A nanobody against an antibiotic biosynthesis monooxygenase

The target is an antibiotic biosynthesis monooxygenase from Actinomycetota.
Target sequence: MFVNLVRFPALVEGREAAFVEWFERSNKVYRDFPGFVLRRLLRSADGSYAAVVEHASELTFMAMHTSPERQQMWDEVEPLLQGRPEPAFFEVVDEVLPESCSLEDRS
Starting nanobody sequence: QVQLVESGGGLVQAGGSLRLSCAASGSLAGIHFVGWYRQAPGKQRELVAVINRGGRTSYADSVEGRSTISSDNAKNTVYLQLSSLKPEDTAVYYCNAVDFGSSSSGGGDEYWGQGTQVTVSS

Here is the predicted structure of the unmutated complex.
């Protein structure tokens, strides 16, 4: 499992609503790529944004990143940003998920 | 700017092996991913193997167990070793390098080689 933790730069003044709307709309595009696992938009207490993007592997992430669909989404968001997003790449080495039968455990 | 040149393609018998090379004209030190794509006649280009800056690798199902991607940073070269070759591996193989760029000179780009032909005879 492969994770990209993206820090977004400051947004162009007055464009926060457009950026959040873009992210929501872009999720509909990204969810259809092979190997997609999850994508989350995060907002810190200081008002800055980050995203968590998880894929099955670096290969599936790279295939998505080099796609025309990704390029189109980038072209739409770039005018909303005062710089470039900063990626940071990670491998998942441990995780815990809810039990698939958790309701059965309570009866 | 990075220029990529593939080599090592050719005609090979089914069951054979071949090592492809992707030589870079500049340093690959700033490159986040190097990938090998292939495009068979009449098909879309397929990403088959990737190596990241830390040396971690991943493979498409179509070549997993039959390929190894590796890098030699001193030579600025990435290799794709193909083994147990099948006629369906016949394609033009391209290397690609991706720099996500944090404002280094030449950052934020994809770089592509011109391709090398691999032909696997039955």
No laboratory measurements stand behind this document: the structures and the binding effects are all computational predictions.

1. Problem: Counting sequentially along the nanobody chain, Ser58 sits in CDR2. The edit S58A removes its hydroxyl group and leaves a small, nonpolar side chain. Can the starting design do without that hydroxyl?

Solution: No, the edited design underperforms by a wide margin in silico, so the start remains the best design so far. Ser58 packs against Leu59 on a target helix. With Ala58, the model no longer places the residue confidently, so there is no reliable new contact to compare. The lost hydroxyl probably matters, since it is the only thing the edit removes.

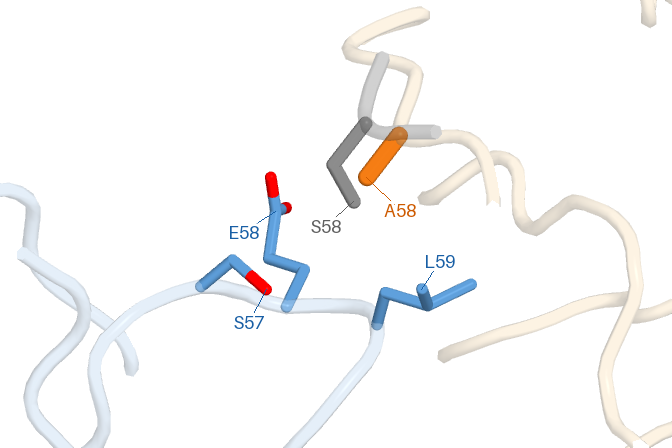
Close-up of S58A, with the old side chain in gray, the new one in orange and target residues Ser57, Glu58 and Leu59 in blue. These views use one predicted model apiece and draw its polar contacts as dashes; the description keeps to bonds found in a majority of the models.

2. Problem: Ser102 lies in CDR3, the long loop. The edit S102E replaces a small polar side chain with a longer, negatively charged one. Does a negative charge help here?

Solution: It does: the design outperforms the start in silico and becomes the best design so far, so Glu102 is carried forward. Ser102 has no steady partner on the target, whereas Glu102 lightly touches Arg84 in a target loop. The backbones of Phe100 and Gly101 also gain hydrogen bonds to Arg84, and Tyr37 now packs on Thr66. Attraction between opposite charges likely contributes, although the direct contact is slim.

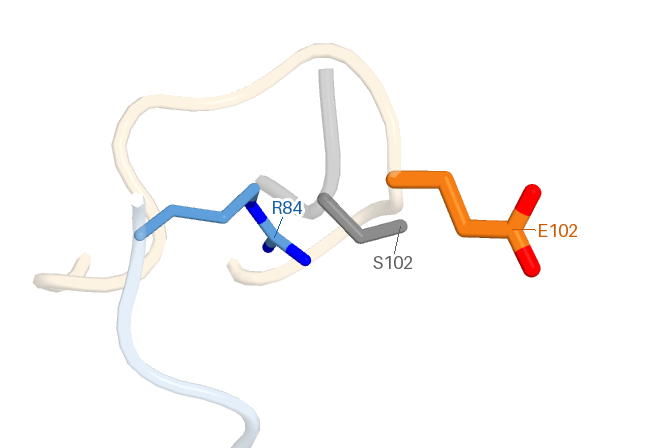
Close-up of S102E, with target residue Arg84 drawn.

3. Problem: Back in CDR2, the edit S58T keeps a hydroxyl at position 58 and adds a methyl group. Is there room for a slightly larger side chain?

Solution: The design performs about as well as the best design so far, which stays in place with Ser58. Ser58 packs on the target's Leu59, and Thr58 does the same. Taken with S58A, this suggests that the hydroxyl common to Ser and Thr is what counts, while the extra methyl group neither helps nor hurts noticeably.

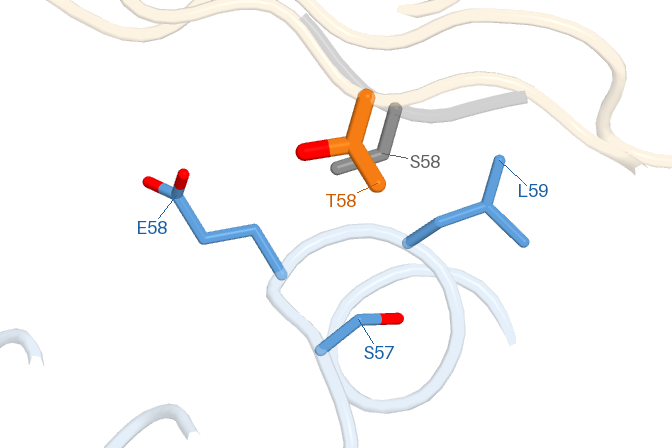
Close-up of S58T, with target residues Ser57, Glu58 and Leu59 drawn.

4. Problem: Phe100 is an aromatic residue in CDR3. The edit F100W keeps the aromatic character but makes the side chain bulkier. Would a larger ring system grip better?

Solution: The edit is predicted to diminish binding severely, and the best design so far keeps Phe100. That residue packs on the target's His65, Pro87 and Phe89, and its backbone hydrogen-bonds to Arg84. Trp100 has no confidently modelled position, so none of these contacts can be counted on. The extra bulk is probably too much for the space that Phe fills.

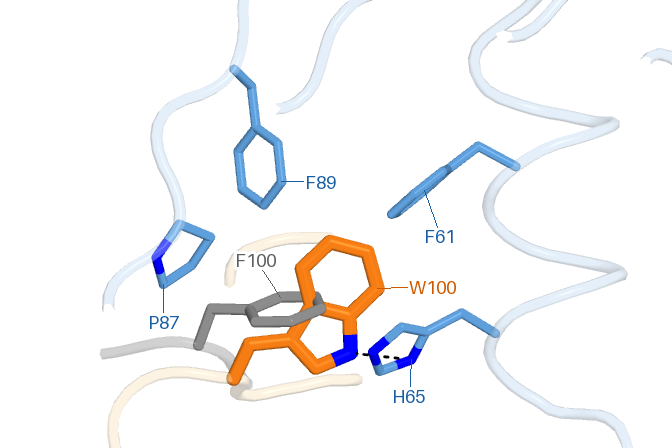
Close-up of F100W, with target residues Phe61, His65, Pro87 and Phe89 drawn.

5. Problem: Gly101, the next residue in CDR3, has no side chain beyond a hydrogen. The edit G101E introduces a long, negatively charged one. Could a second acid beside Glu102 be useful?

Solution: This design underperforms in silico, and Gly101 stays. The backbone of Gly101 hydrogen-bonds to the target's Arg84, but Glu101 has no steady target contact. Ser104 also loses a hydrogen bond to Arg84, and the backbone of Gly107 loses one to Arg70. The loss of these polar links probably outweighs any benefit from the added charge.

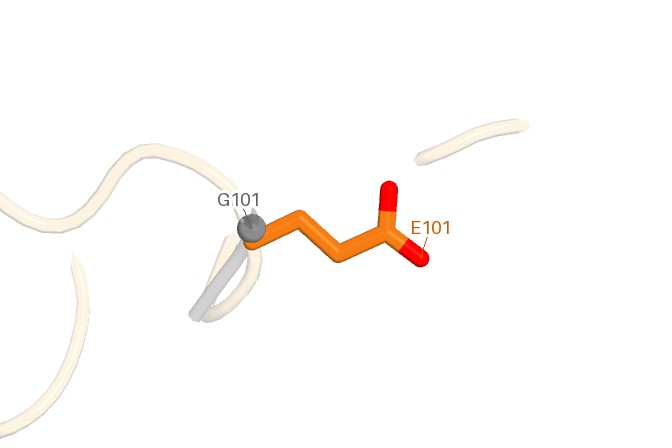
Close-up of G101E, with no target residue close enough to be drawn.

6. Problem: Gly108 is further along CDR3. The edit G108L adds a sizeable hydrophobic side chain. Does more greasy surface mean a better design?

Solution: Not here, as the edit is predicted to diminish binding and is not kept. Gly108 only grazes the target's His65, while Leu108 packs against it, and Phe100 gains a contact with Phe61. In exchange, Tyr37 no longer packs on Thr66, Asn52 no longer packs on Glu58, and the backbone of Phe100 loses its hydrogen bond to Arg84. The added bulk may come at the expense of these neighboring contacts.

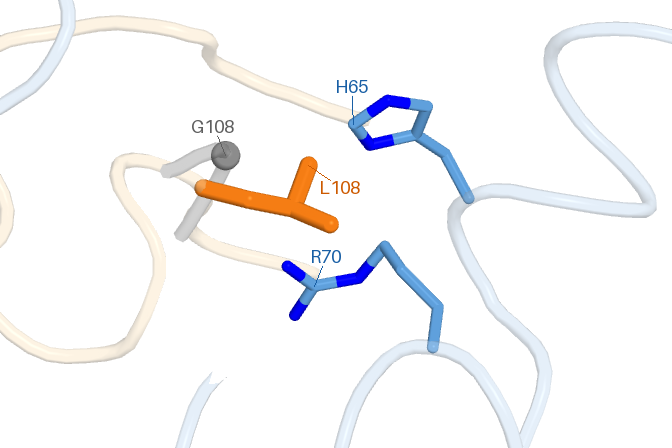
Close-up of G108L, with target residues His65 and Arg70 drawn.

7. Problem: Phe33 is in CDR1. The edit F33H swaps its ring for a smaller, more polar aromatic one. Can a polar ring do the same job?

Solution: The design falls short of the best design so far in silico, and Phe33 is retained. Phe33 packs on the target's Phe2, Glu58, Phe61, Met62 and Phe89. His33 gains a hydrogen bond to Glu58 but gives up Phe2 and Phe61. Elsewhere, Arg56 loses its salt bridge with Glu58, and two hydrogen bonds to Arg84 disappear, despite new contacts with Met62 and Trp74. A polar ring is probably a poorer match for this largely hydrophobic patch.

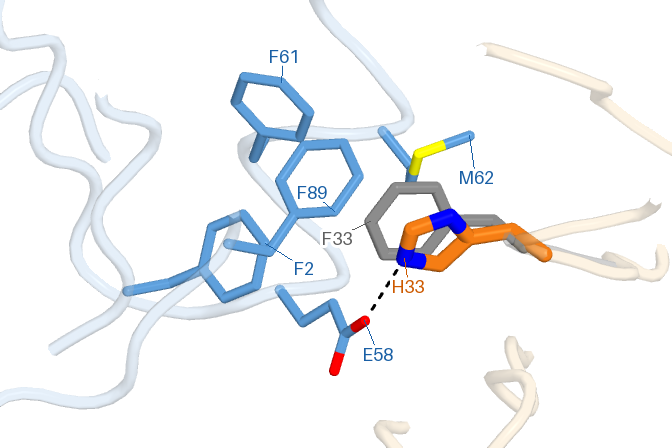
Close-up of F33H, with target residues Phe2, Glu58, Phe61, Met62 and Phe89 drawn.

8. Problem: Ser105 is another small polar residue in CDR3. The edit S105Q gives it a longer, uncharged polar side chain. Does extra reach bring extra contact?

Solution: It brings none, and the design underperforms in silico, leaving the best design so far unchanged. Ser105 lightly touches the target's Trp74, Arg84 and Pro85; Gln105 still brushes the first two but not Pro85. The backbone hydrogen bonds from Phe100 and Gly101 to Arg84 vanish, as does the packing of Tyr37 on Thr66. The larger side chain may disturb the loop without earning anything in return.

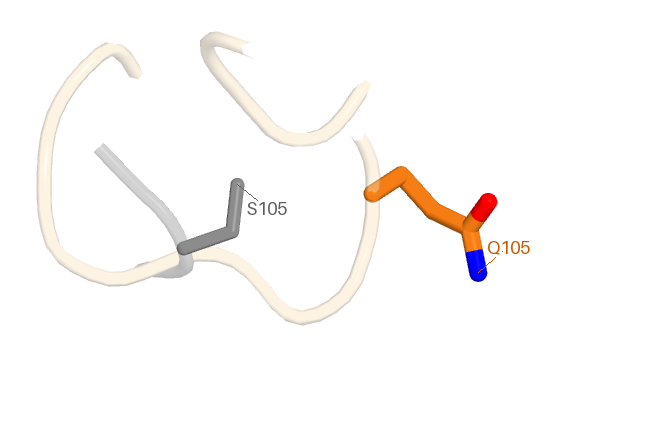
Close-up of S105Q, with the old binder laid onto the new pose and no target residue close enough to be drawn.

9. Problem: Position 101 is edited again, this time by G101I, which adds a branched hydrophobic side chain. Is any side chain at all tolerated here?

Solution: This one is: the design is roughly level with the best design so far, though it does not replace it. Ile101 keeps the backbone hydrogen bond to the target's Arg84 that Gly101 makes. Some packing is lost elsewhere, from Phe33 to Phe61, Tyr37 to Thr66 and Asn52 to Glu58. Keeping the link to Arg84 may explain why Ile fares better than Glu did.

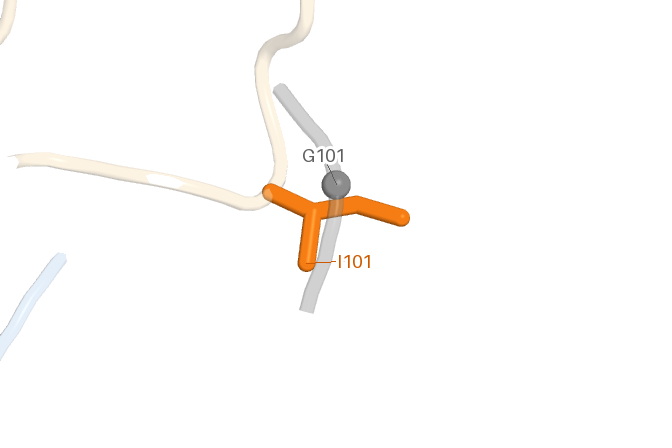
Close-up of G101I, with no target residue close enough to be drawn.

10. Problem: Gly35 lies in CDR1. The edit G35E puts a long, negatively charged side chain in its place. Can this spot take a charge?

Solution: The edit is predicted to diminish binding, so Gly35 stays. Gly35 barely meets the target's Met62, while Glu35 packs on it, and Phe100 also gains contact with Met62. Lost are the packing of Phe33 on Phe61 and of Tyr37 on Thr66, along with the backbone hydrogen bond from Phe100 to Arg84. A charged group is likely a poor partner for the nonpolar Met62.

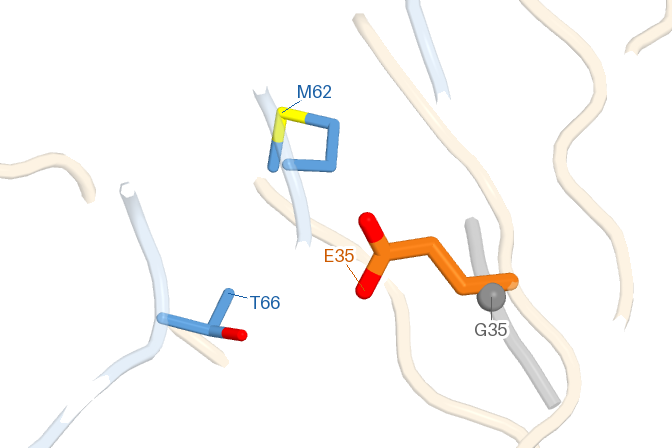
Close-up of G35E, with target residues Met62 and Thr66 drawn.

11. Problem: Glu102 came in with an earlier edit. The edit E102D keeps its negative charge but shortens the side chain. Is charge alone enough?

Solution: Apparently not, because the design underperforms in silico and Glu102 is kept. Glu102 lightly touches the target's Arg84, whereas Asp102 has no steady contact. Ser104 loses both of its hydrogen bonds to Arg84, and the backbone of Gly107 loses one to His65. The shorter acid probably cannot reach Arg84 as well.

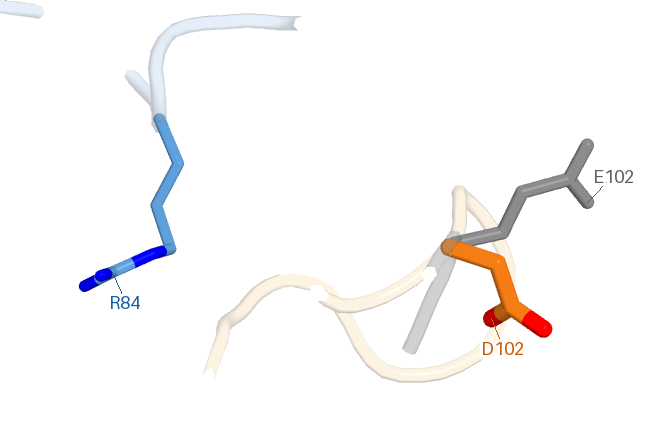
Close-up of E102D, with target residue Arg84 drawn.

12. Problem: The edit E102R tests the opposite charge at the same CDR3 position, with a long side chain. Does length matter more than the sign of the charge?

Solution: Length does not rescue it: binding is predicted to weaken, and Glu102 remains. Arg102 touches the target's Arg84 as lightly as Glu102 does. Phe100 gains packing on Phe61 but loses its backbone hydrogen bond to Arg84, Ser104 loses another, and Tyr37 no longer packs on Thr66. Repulsion between two positive charges is a likely reason.

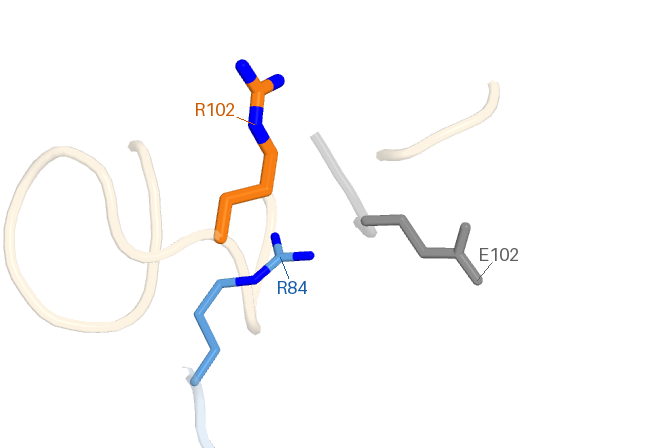
Close-up of E102R, with the old binder laid onto the new pose and target residue Arg84 drawn.

13. Problem: The edit G101Q places a long, polar but uncharged side chain at position 101. Was charge the trouble with Glu at this position?

Solution: Charge cannot be the whole story, since this design also underperforms in silico and is set aside. Gly101 has its backbone hydrogen bond to the target's Arg84; Gln101 has no steady contact. Phe100 and Ser104 each lose a hydrogen bond to Arg84 too. As with Glu101, losing the link at position 101 probably hurts.

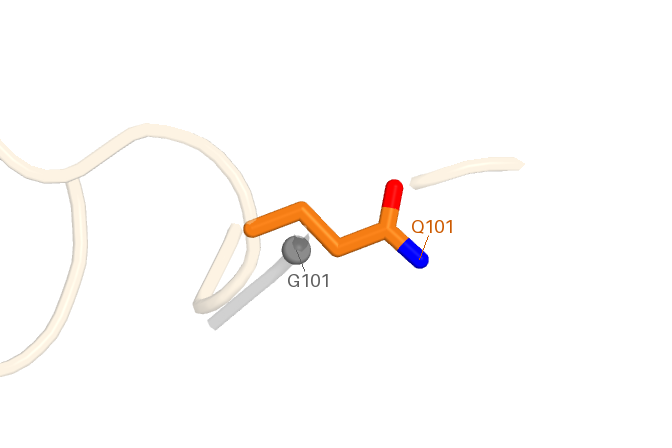
Close-up of G101Q, with no target residue close enough to be drawn.

14. Problem: Val98 is a hydrophobic residue near the start of CDR3. The edit V98L makes it slightly larger. Is there space to fill?

Solution: There seems to be, as the edit is predicted to boost binding, and Leu98 joins Glu102 in the best design so far. Val98 packs on the target's Met62 and His65, and Leu98 adds Thr66. Asn96 also gains packing on Met62, though Asn52 loses its packing on Glu58. The larger nonpolar side chain probably covers more of this helix.

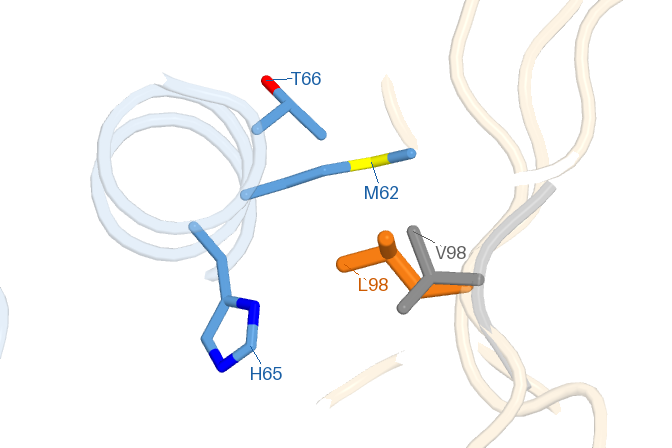
Close-up of V98L, with target residues Met62, His65 and Thr66 drawn.

15. Problem: The edit L98P keeps position 98 nonpolar but brings in the rigid ring of proline. Is hydrophobic character sufficient?

Solution: It is not: the design underperforms drastically in silico, and Leu98 stays. Leu98 packs on the target's Met62, His65 and Thr66, while Pro98 loses His65. The whole pose shifts, and Ser58 trades its hydrogen bond to the backbone of Leu59 for simple packing. Phe33 loses Phe61 and Arg56 loses its packing on Glu91, although Phe100 gains Phe61. Proline's rigidity probably forces the loop into a less suitable shape.

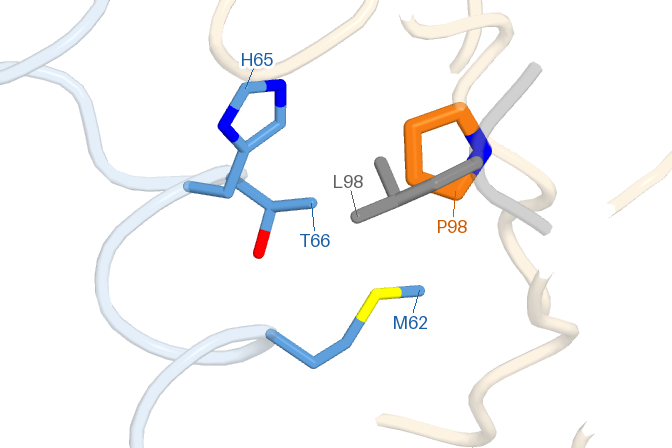
Close-up of L98P, with target residues Met62, His65 and Thr66 drawn.

16. Problem: The edit F100L replaces the aromatic ring at position 100 with a smaller, nonaromatic hydrophobic side chain. Will any greasy residue serve?

Solution: Evidently not, for binding is predicted to drop sharply, and Phe100 is kept. Phe100 packs on the target's His65, Pro87 and Phe89 and hydrogen-bonds to Arg84 through its backbone. Leu100 holds on to His65 and Phe89 only. The smaller side chain, without a ring, probably fills the site too poorly.

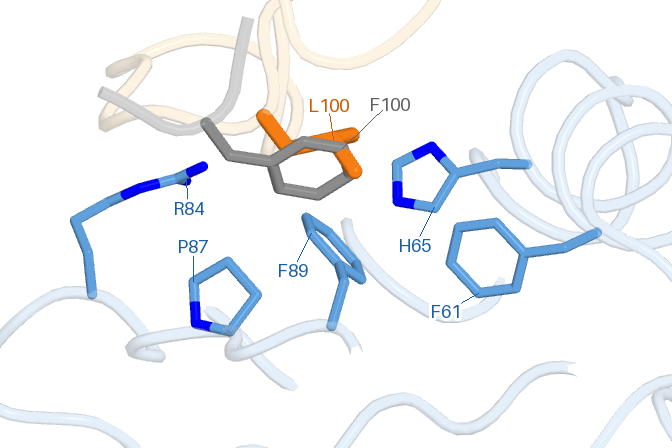
Close-up of F100L, with target residues Phe61, His65, Arg84, Pro87 and Phe89 drawn.

17. Problem: Glu110 is near the end of CDR3. The edit E110H exchanges its negative charge for an aromatic ring that can also hydrogen-bond. Does the helix opposite prefer a ring?

Solution: It appears to, since the design outperforms its predecessor in silico and becomes the new best. Glu110 packs only on the target's Thr66. His110 packs on Met62, His65 and Thr66, and forms hydrogen bonds to both the side chain and the backbone of His65. Leu98 gives up its packing on Met62. A ring that can both pack and hydrogen-bond probably suits this mixed surface better.

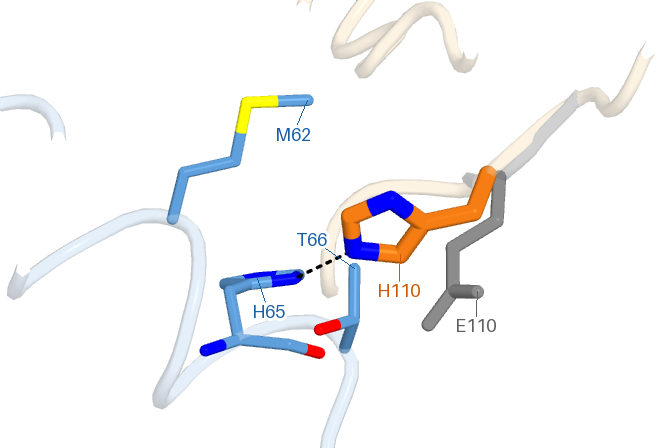
Close-up of E110H, with target residues Met62, His65 and Thr66 drawn.

The overall best design carries S102E + V98L + E110H and is predicted to bind far better than the start.
Final nanobody sequence: QVQLVESGGGLVQAGGSLRLSCAASGSLAGIHFVGWYRQAPGKQRELVAVINRGGRTSYADSVEGRSTISSDNAKNTVYLQLSSLKPEDTAVYYCNALDFGESSSGGGDHYWGQGTQVTVSS

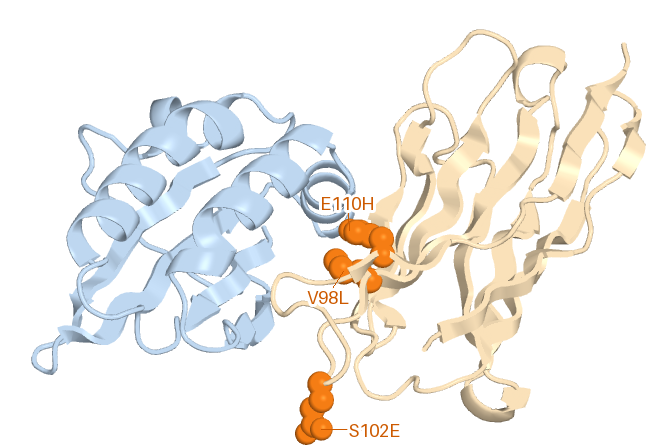
The whole final complex, with the target in pale blue, the binder in pale orange and the side chains that differ from the start as orange spheres.

What does this target want from a binder? The predictions favor a Phe at position 100, against His65, Pro87 and Phe89; both a larger and a smaller replacement fare far worse. They also favor Phe at 33 over the more polar His, and a flexible, medium-sized hydrophobic residue at 98, where Leu beats Val and Pro does badly. Position 110 suits His, which packs and hydrogen-bonds along the helix. Position 58 wants a hydroxyl, from either Ser or Thr.

Around Arg84, the predictions favor a long acid at 102, rather than a shorter acid or a positive charge. At 101, Gly or Ile will do, while Glu and Gln lose the backbone hydrogen bond. Arg56, which forms salt bridges with Glu58 and Glu91, looks worth keeping, but no edit tests it.

What is best avoided is bulk at Gly108, a charge at Gly35 and a longer side chain at Ser105. Each of these rests on a single edit, so the lesson is tentative.